The target is the putative 60S ribosomal protein L14 from Mesangiospermae.

Target sequence: MSFQRYVEIGRVALINYGKEYGRLVVIVDVIDQNQALVDAPDIVRGQINFKRLSLTYIKIDIPKIPKKSKLIVAMDAADVKE

Starting antibody Fv, with VH and VL each numbered sequentially: VH: DVQLQESGPGLVKPSQSLSLTCSVTGYSITSGLQWNWIRQFPGNKLEWMGYIINKRMKDYNPSLKNRVSITRDTSKNQFFLKLNSVTAEDTARYYCTRVEGGLDYWGQGTLVTVSA VL: DIVMTQSQKFMSTSVGDRVSITCKASQNIDENLAWYQQKPGQSPKLLIYSASNRHTGVPDRFTGSGSGTDFTLTINNMKSEDLADYFCQQPGIYPLTFGAGTKLELK

This is the structural model for those sequences.
């Protein structure tokens, strides 16, 4: 059995390059074959190339392009239930 | 602004557990950043011990052979190191750090000596 | 694990000199390389991230270069306050690993 980590809505990832290296984000939309829209409580929602993301095993249940408040609640629930 | 401060016993007997606290001010540990423990041995060698982001997202150096755990208390804005079954080889200065870009904030470090 | 090698443990230098400290990674790490300065009795301080980007407040006499496996920290116009240990570190692949350090000393 193999686990695969897909670029998909709700996927939790880490930024793996640059000034924000190490920051946790959630994919909230897949823009194209190279880019995703990401968000987190302490950042401005923005576009990033998939190469700049290290995918985690964690996927949270959110709609496409959720409001920030809904995203924060979903992230908190995933952290607390662990 | 952001400050990290280690605290805990400076002397630990062999076979016991080492427990340290990192107190963070000026920034929330629930921010989605990696909060790390790093130690520096006599002779200056630096070793990454592990990080915590949250309960589900932790990782540890395999070299520590499952002796290490990192936890946090979000109400106090603190995170903790526990290292089990210590020996004299665990004598080092222990630092807590944050990663954003690089290890951009470090505590001052606390010396822990393992001696009978 | 990725081994970070700083082949020079000690380097003798003089104020005003240009000093280059090297670091070699055991495999390709692209530009995922940081440099730290540590003075006696102090914690390490971040100088350079992503191989060539200066951290906030770092003087421009510090420059980083390289990619892949070979990296260099250069100090132009060496000052007495630059006497310290310098460590490279790769943050890209766990476990995070450091070089053994290079100590700058006065001639």
């Amino acid at each position: 059995m193999s686990f695969q980590r897909y670029v998909e809505i709700g996927r939790v990832a880490l930024i793996n390059y640059g000034k924000e290296y190490g920051r946790l984000v959630v994919i909230v939309d897949v823009i194209d074959q190279n880019q995703a829209l990401v968000d987190a409580p302490d950042i401005v929602r923005g576009q990033i190339n998939f190469k700049r993301l290290s995918l985690t095993y964690i996927k949270i249940d959110i709609p496409k392009i959720p409001k920030k408040s809904k995203l924060i609640v979903a992230m908190d629930a995933a952290d607390v239930k662990e | 602004d952001v400050q990290l401060q280690e605290s805990g016993p400076g002397l630990v007997k062999p076979s016991q557990s080492l427990s340290l606290t990192c107190s963070v001010t000026g920034y929330s540990i629930t921010s989605g950043l990696q909060w790390n423990w790093i130690r520096q041995f006599p002779g200056n060698k630096l070793e990454w011990m592990g990080y915590i982001i949250n309960k589900r997202m932790k990782d540890y150096n395999p070299s520590l052979k499952n002796r290490v755990s990192i936890t946090r208390d979000t109400s106090k804005n603190q995170f903790f190191l526990k290292l089990n079954s210590v020996t004299a080889e665990d004598t080092a200065r222990y630092y807590c750090t944050r990663v954003e870009g690089g290890l951009d904030y470090w505590g001052q470090g606390t010396l822990v000596t393992v001696s009978a | 694990d990725i081994v970070m090698t700083q082949s020079q443990k000690f380097m003798s230098t003089s104020v005003g000199d240009r000093v280059s400290i090297t670091c070699k990674a055991s495999q390709n790490i692209d530009e995922n390389l940081a440099w730290y300065q540590q003075k006696p009795g102090q914690s390490p301080k971040l100088l350079i991230y992503s191989a060539s980007n200066r951290h906030t407040g770092v003087p421009d006499r510090f420059t980083g270069s390289g990619s892949g496996t070979d990296f260099t920290l250069t100090i132009n116009n060496m000052k007495s306050e630059d006497l310290a240990d310098y460590f490279c570190q790769q943050p890209g692949i766990y476990p995070l690993t450091f070089g053994a350090g290079t100590k700058l000393e006065l001639k």

All structures and binding outcomes described here are computational predictions, and none has been measured.

## Step 1: VH position 33

Swapping VH Leu33 to Tyr, in CDR-H1, weakens predicted binding. The leucine lies against the target's Arg23, a strand residue whose long aliphatic stem offers a surface for nonpolar packing. With tyrosine, the complex cannot be modelled with confidence, so the new contacts are unknown. A rigid aromatic ring may be too large for the space beside the arginine. The starting design remains the baseline.

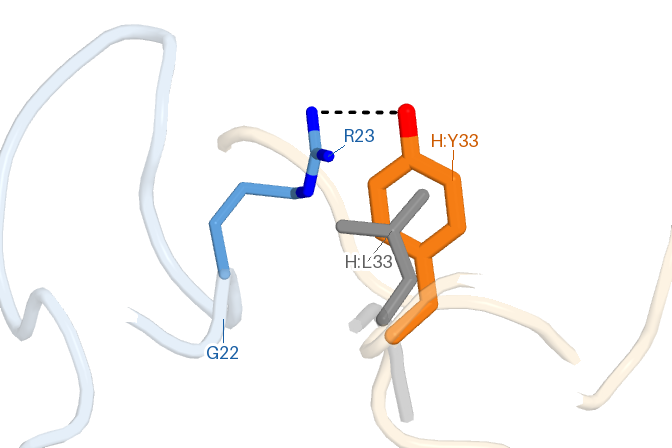
VH Leu33 to Tyr beside target Gly22 and Arg23, with the old side chain in gray, the new one in orange and target residues in blue. These views use one predicted model apiece and draw its polar contacts as dashes; the text counts only contacts that most of the models share.

## Step 2: VH positions 32, 53 and 101

Three swaps are made together, VH Gly32 to Ser, Ile53 to Asn and Gly101 to Phe, and computed binding goes down sharply. In the baseline, Gly32 of CDR-H1 forms a main-chain hydrogen bond with the backbone of target Leu24, and Gly101 of CDR-H3 pairs in the same way with target Lys19 and Tyr21. Ile53, in CDR-H2, covers target Leu14 and Leu24.

The variant has no reliable bound structure. Side chains added to the glycines could obstruct the close approach of the backbones, and a polar asparagine is a poor match for leucines. The loss cannot be assigned to any one swap, and all three are discarded.

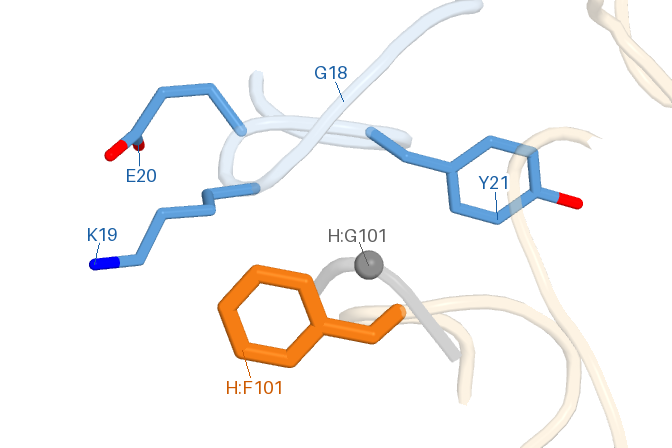
VH Gly101 to Phe, shown with target Gly18, Lys19, Glu20 and Tyr21.

## Step 3: VH position 31

Changing VH Ser31 to Gly leaves predicted binding about the same. This CDR-H1 residue only grazes target Arg23 and Asp42, both before and after the swap. The serine hydroxyl appears to contribute little, and removing it brings no evident benefit in this setting. The baseline keeps serine.

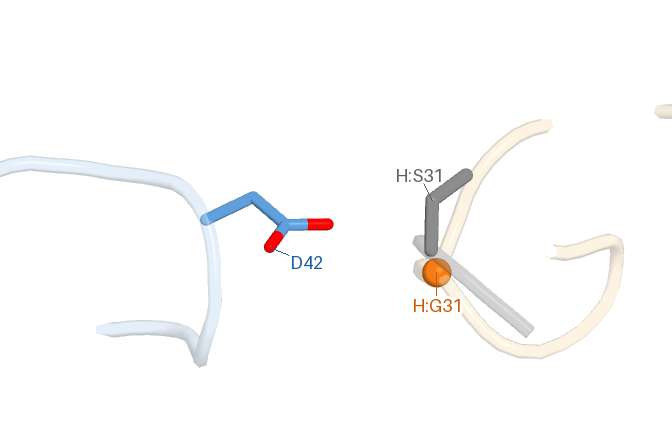
VH Ser31 to Gly, shown with target Asp42.

## Step 4: VH position 100

The swap of VH Glu100 to Asp, in CDR-H3, is expected to reduce affinity greatly. The glutamate forms a salt bridge with target Arg23, whereas the aspartate variant cannot be placed confidently on the target. Aspartate keeps the negative charge but is shorter by a methylene group, so its carboxylate probably cannot meet the arginine without pulling the loop out of position. A chemically conservative swap can be costly when an interaction depends on reach. Glu100 stays.

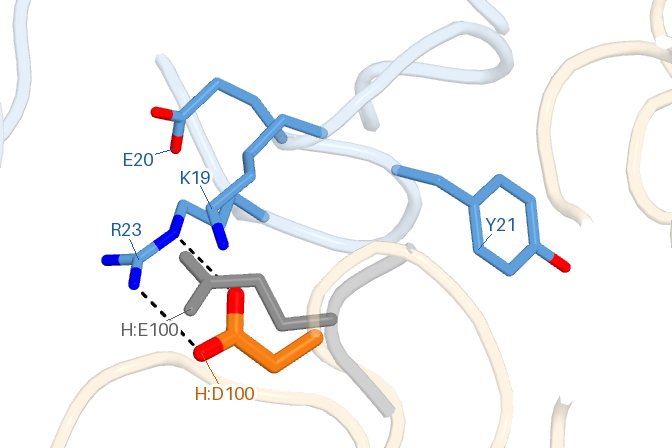
VH Glu100 to Asp, shown with target Lys19, Glu20, Tyr21 and Arg23.

## Step 5: VL position 91

With VL Pro91 changed to Phe, computed binding is essentially unchanged. The CDR-L3 proline rests against target Tyr21 and hydrogen-bonds to it through the main chain, and phenylalanine preserves both interactions. The backbone bond needs no particular side chain, and either ring can apparently supply a nonpolar surface for the tyrosine. With nothing gained, proline is retained.

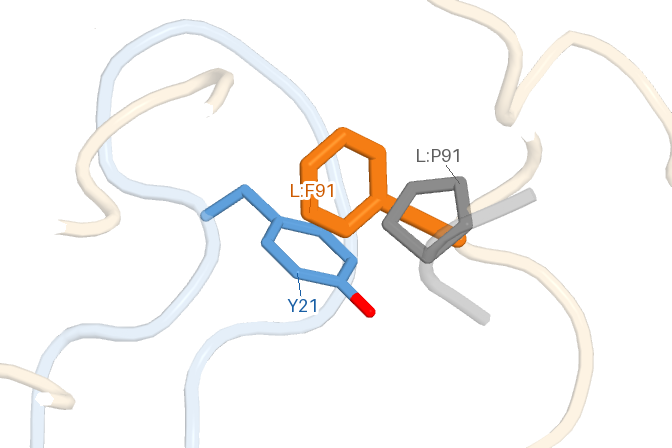
VL Pro91 to Phe, shown with target Tyr21.

## Step 6: VL position 49

Replacing VL Tyr49 with Ser gives a poorer predicted binder. Although it is a framework residue, the tyrosine lies directly against Gly18 and Lys19 in a loop of the target. A flat ring suits the exposed backbone of a glycine and the stem of a lysine. The serine variant yields no trustworthy model of the complex, plausibly because so small a side chain leaves that surface uncovered. The swap is dropped.

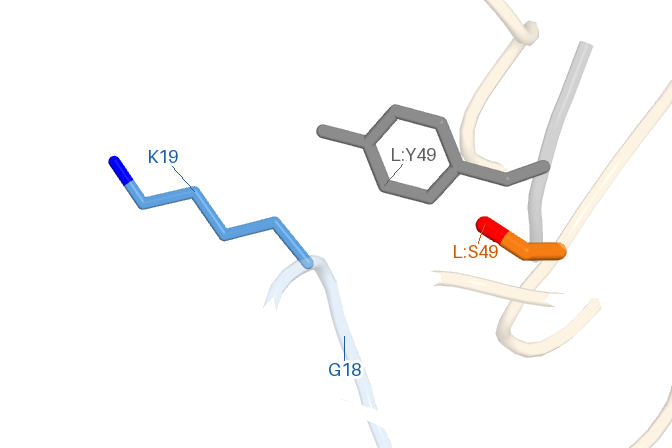
VL Tyr49 to Ser, shown with target Gly18 and Lys19.

## Step 7: VL position 50

Predicted binding is weaker when VL Ser50 is changed to Asn. This CDR-L2 serine sits against target Tyr17 and hydrogen-bonds to the backbone of target Gly18. Asparagine can also form hydrogen bonds, but its amide is bulkier and holds its polar atoms farther from the main chain. It may not fit so close to the target loop, although the variant's binding mode is too uncertain to confirm this. The baseline is still the starting design.

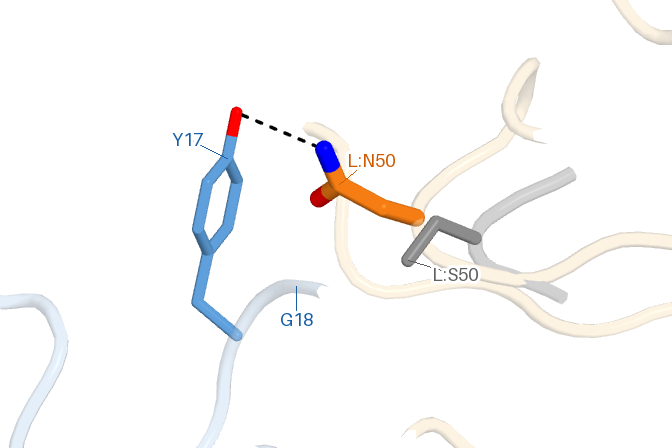
VL Ser50 to Asn, shown with target Tyr17 and Gly18.

## Step 8: VH positions 31 and 34, VL position 29

The combination of VH Ser31 to Gly, VH Gln34 to Met and VL Ile29 to Val is expected to enhance affinity. In CDR-H1, Gln34 only brushes target Leu14 and Gly22, whereas methionine settles against both. Its flexible, nonpolar side chain plausibly suits this patch of strand better than an amide does. Gly31 now makes a backbone hydrogen bond to target Arg23, and the unchanged VH Tyr27 gains one to target Asp42. VL position 29, in CDR-L1, has no persistent contact with the target in either form.

Gly31 made no difference alone in step 3, which suggests that the gain involves at least one of the other swaps. Met34 is an attractive explanation, but it is not tested alone. All three swaps enter the new baseline.

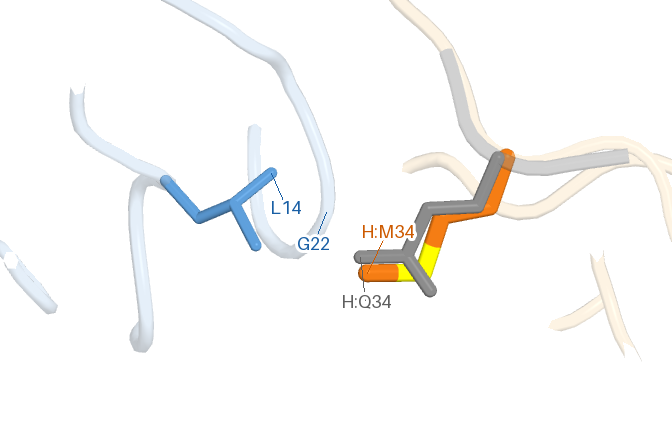
VH Gln34 to Met, shown with target Leu14 and Gly22.

## Step 9: VL position 92

Computed binding goes up when VL Gly92, in CDR-L3, is changed to Lys. The glycine makes only glancing contact with target Tyr21, and the lysine has no lasting contact with the target at all, so its own contacts do not explain the result. The gains appear elsewhere: VL Tyr94 forms a hydrogen bond to target Tyr21, and VH Ile53 regains the packing against target Leu14 that it had at the start. Replacing a flexible glycine may steady the loop in a useful conformation. Lys92 is carried forward.

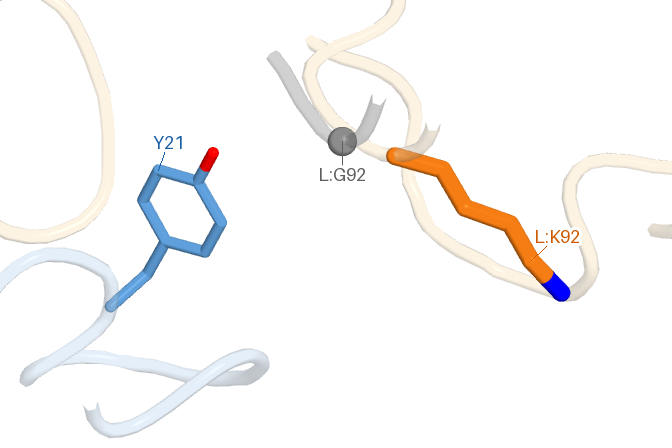
VL Gly92 to Lys, shown with target Tyr21.

## Step 10: VH position 57

Swapping VH Met57 to Leu makes a better predicted binder. The CDR-H2 methionine lies among target Leu14, Leu24, Thr56 and Ile58. Leucine gives up Leu14, keeps the others and adds target Tyr57. Both side chains are hydrophobic, so the difference probably comes from shape. Leucine's forked end may fit better between the strand and the loop running from Thr56 to Ile58, and it has less flexibility to lose on binding. Leu57 joins the baseline.

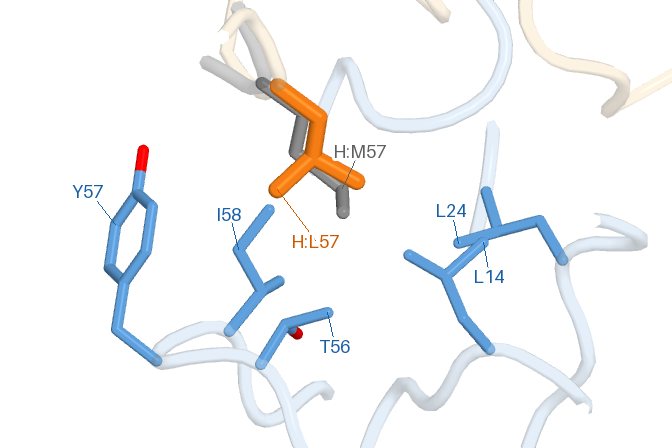
VH Met57 to Leu, shown with target Leu14, Leu24, Thr56, Tyr57 and Ile58.

## Step 11: VH position 57 again

Changing VH Leu57 to Ile weakens predicted binding. Isoleucine still meets target Leu24 and Ile58 but loses Thr56 and Tyr57. It has the same atoms as leucine, yet it branches at the beta carbon, next to the backbone. Methionine and leucine, which are unbranched there, both reach Thr56, suggesting that this site favors bulk placed farther out along the side chain. The baseline keeps leucine.

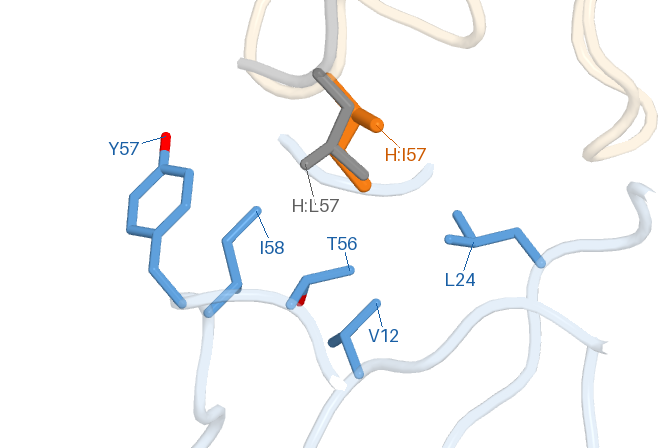
VH Leu57 to Ile, shown with target Val12, Leu24, Thr56, Tyr57 and Ile58.

## Step 12: VH position 101

The single swap of VH Gly101 to Thr makes predicted binding much weaker. The glycine pairs its backbone with those of target Lys19 and Tyr21, and with threonine no dependable bound arrangement emerges. Glycine may be needed because there is no room for a side chain, or because the loop adopts backbone angles that other residues resist. Either reason would also fit the Phe101 variant of step 2, but here the position is tested alone. Gly101 is retained.

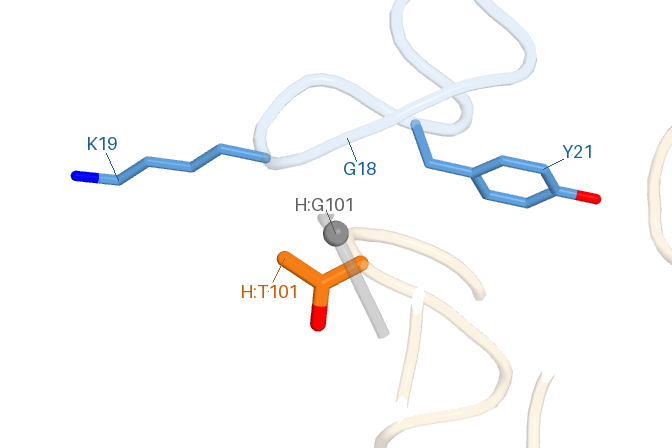
VH Gly101 to Thr, shown with target Gly18, Lys19 and Tyr21.

## Step 13: VH positions 30, 32 and 54

Together, VH Thr30 to Glu, Gly32 to Phe and Asn54 to Tyr give a far poorer predicted binder. Position 30, in CDR-H1, stays clear of the target. Phe32 loses the glycine's backbone bond with target Leu24 and instead contacts Leu24, Val25, Val26, Ala40, Pro41 and Met75. In CDR-H2, Asn54 only skims target Leu24 and Asp79, whereas Tyr54 lies against Met75 and Asp76 and hydrogen-bonds to the latter.

These new contacts belong to a different binding pose, so they are not simply additions to the old interface. The large rings may force the antibody out of a better-fitting orientation, although no single swap can be blamed. None is kept.

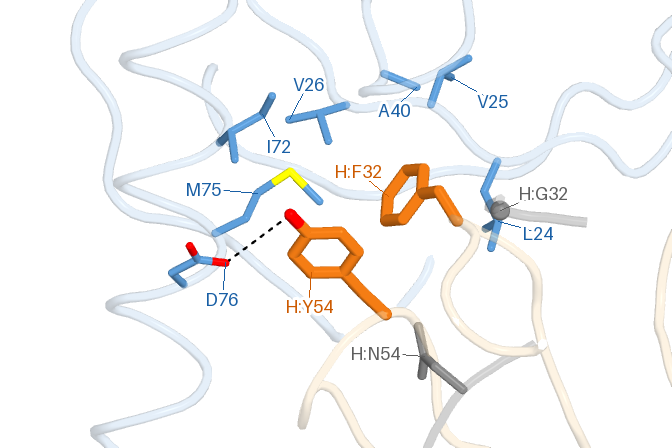
VH Gly32 to Phe and Asn54 to Tyr, shown with target Leu24, Val25, Val26, Ala40, Ile72, Met75 and Asp76.

## Step 14: VL position 32

Swapping VL Asn32 to Ser has no appreciable effect on computed binding. Both residues make only light contact with target Asn16 and Tyr17. This CDR-L1 position seems to lie at the margin of the interface, where one small polar side chain serves as well as the other. The baseline is unchanged.

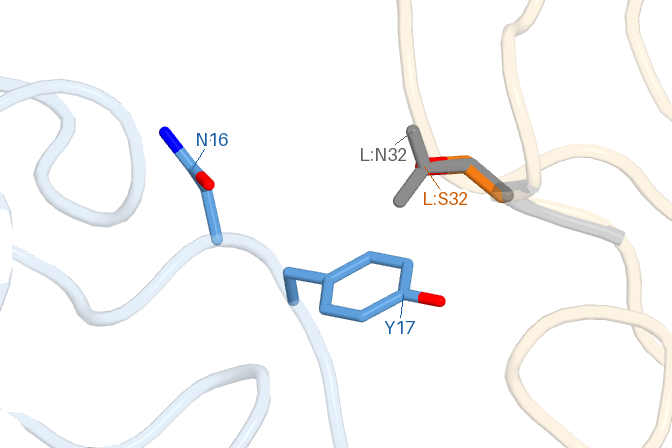
VL Asn32 to Ser, shown with target Asn16 and Tyr17.

## Step 15: VL position 96

Changing VL Leu96 to Ser is expected to reduce affinity. The CDR-L3 leucine just reaches target Tyr21, and serine loses even that contact. So small a change in contacts may not be the whole explanation. Position 96 typically lies where VL meets VH, and a hydrophobic side chain there could support the site that receives the tyrosine. Leu96 stays.

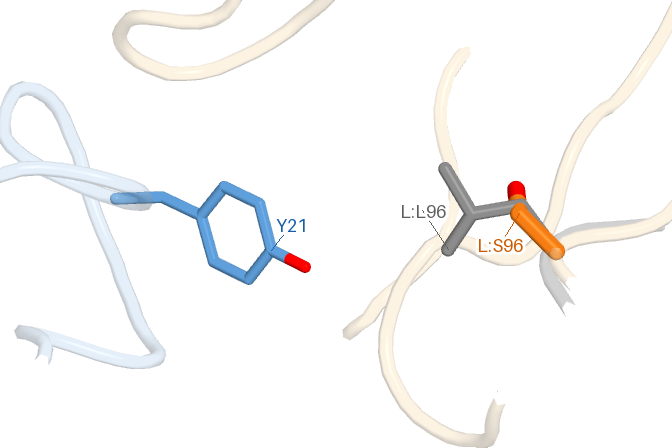
VL Leu96 to Ser, shown with target Tyr21.

## Step 16: VH position 51

Computed binding goes down with the swap of VH Tyr51 to Lys, in CDR-H2. Either residue makes only marginal contact with target Leu14, but the lysine variant also loses the hydrogen bond between VL Tyr94 and target Tyr21. The aromatic ring may help position neighboring binder residues in a way that a flexible, charged chain cannot. Tyr51 is retained.

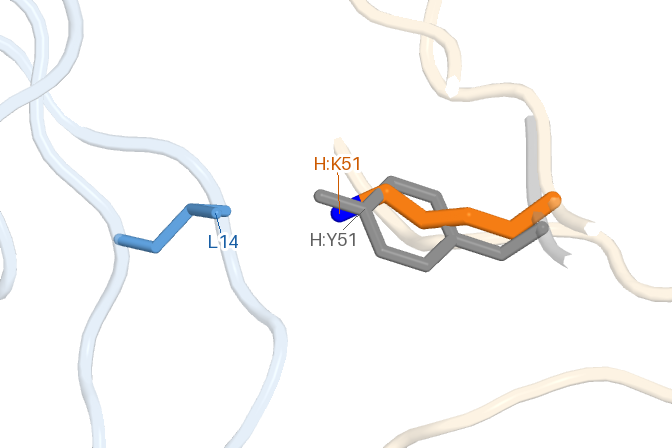
VH Tyr51 to Lys, shown with target Leu14.

## The final design

The best design is the baseline reached in step 10. It carries VH Ser31 to Gly, Gln34 to Met and Met57 to Leu, together with VL Ile29 to Val and Gly92 to Lys. Its predicted binding is much stronger than that of the starting design, and its interface is modelled with moderate confidence.

Final sequence: VH: DVQLQESGPGLVKPSQSLSLTCSVTGYSITGGLMWNWIRQFPGNKLEWMGYIINKRLKDYNPSLKNRVSITRDTSKNQFFLKLNSVTAEDTARYYCTRVEGGLDYWGQGTLVTVSA VL: DIVMTQSQKFMSTSVGDRVSITCKASQNVDENLAWYQQKPGQSPKLLIYSASNRHTGVPDRFTGSGSGTDFTLTINNMKSEDLADYFCQQPKIYPLTFGAGTKLELK

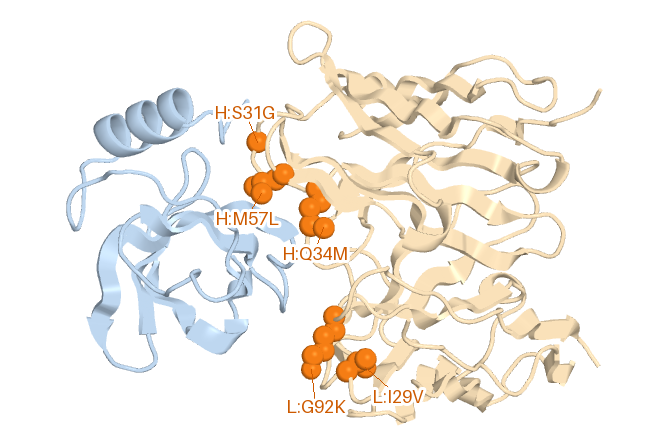
The whole final complex, with the target in pale blue, the binder in pale orange and the side chains that differ from the start as orange spheres.

## What this target wants from a binder

The predictions favor a close fit to the target's loop and strand from Tyr17 to Leu24. Glycines at VH 101 and VH 32 pair with the backbone there, though only Gly101 is tested alone. Target Arg23 is best served by the reach of glutamate at VH 100 and the packing of leucine at VH 33, with hydrogen bonds from VH Tyr27 and Gly31. The loop favors an aromatic ring at VL 49 and a small hydroxyl side chain at VL 50. Target Tyr21 is held by VH Val99, VL Tyr94 and either proline or phenylalanine at VL 91.

The neighboring surface, from the target's Gly22, Leu14 and Leu24 across to Ile58, favors well-shaped nonpolar side chains. The final design covers it with VH Met34, Ile53 and Leu57, and leucine is the best of the residues tried at position 57. Lysine at VL 92, leucine at VL 96 and tyrosine at VH 51 are also favored, probably for indirect support.

The predictions argue against adding side chains where the backbones meet, shortening the salt bridge, enlarging VH 33 or VL 50, beta-branching at VH 57, and replacing supporting aromatic or hydrophobic residues with small or charged ones.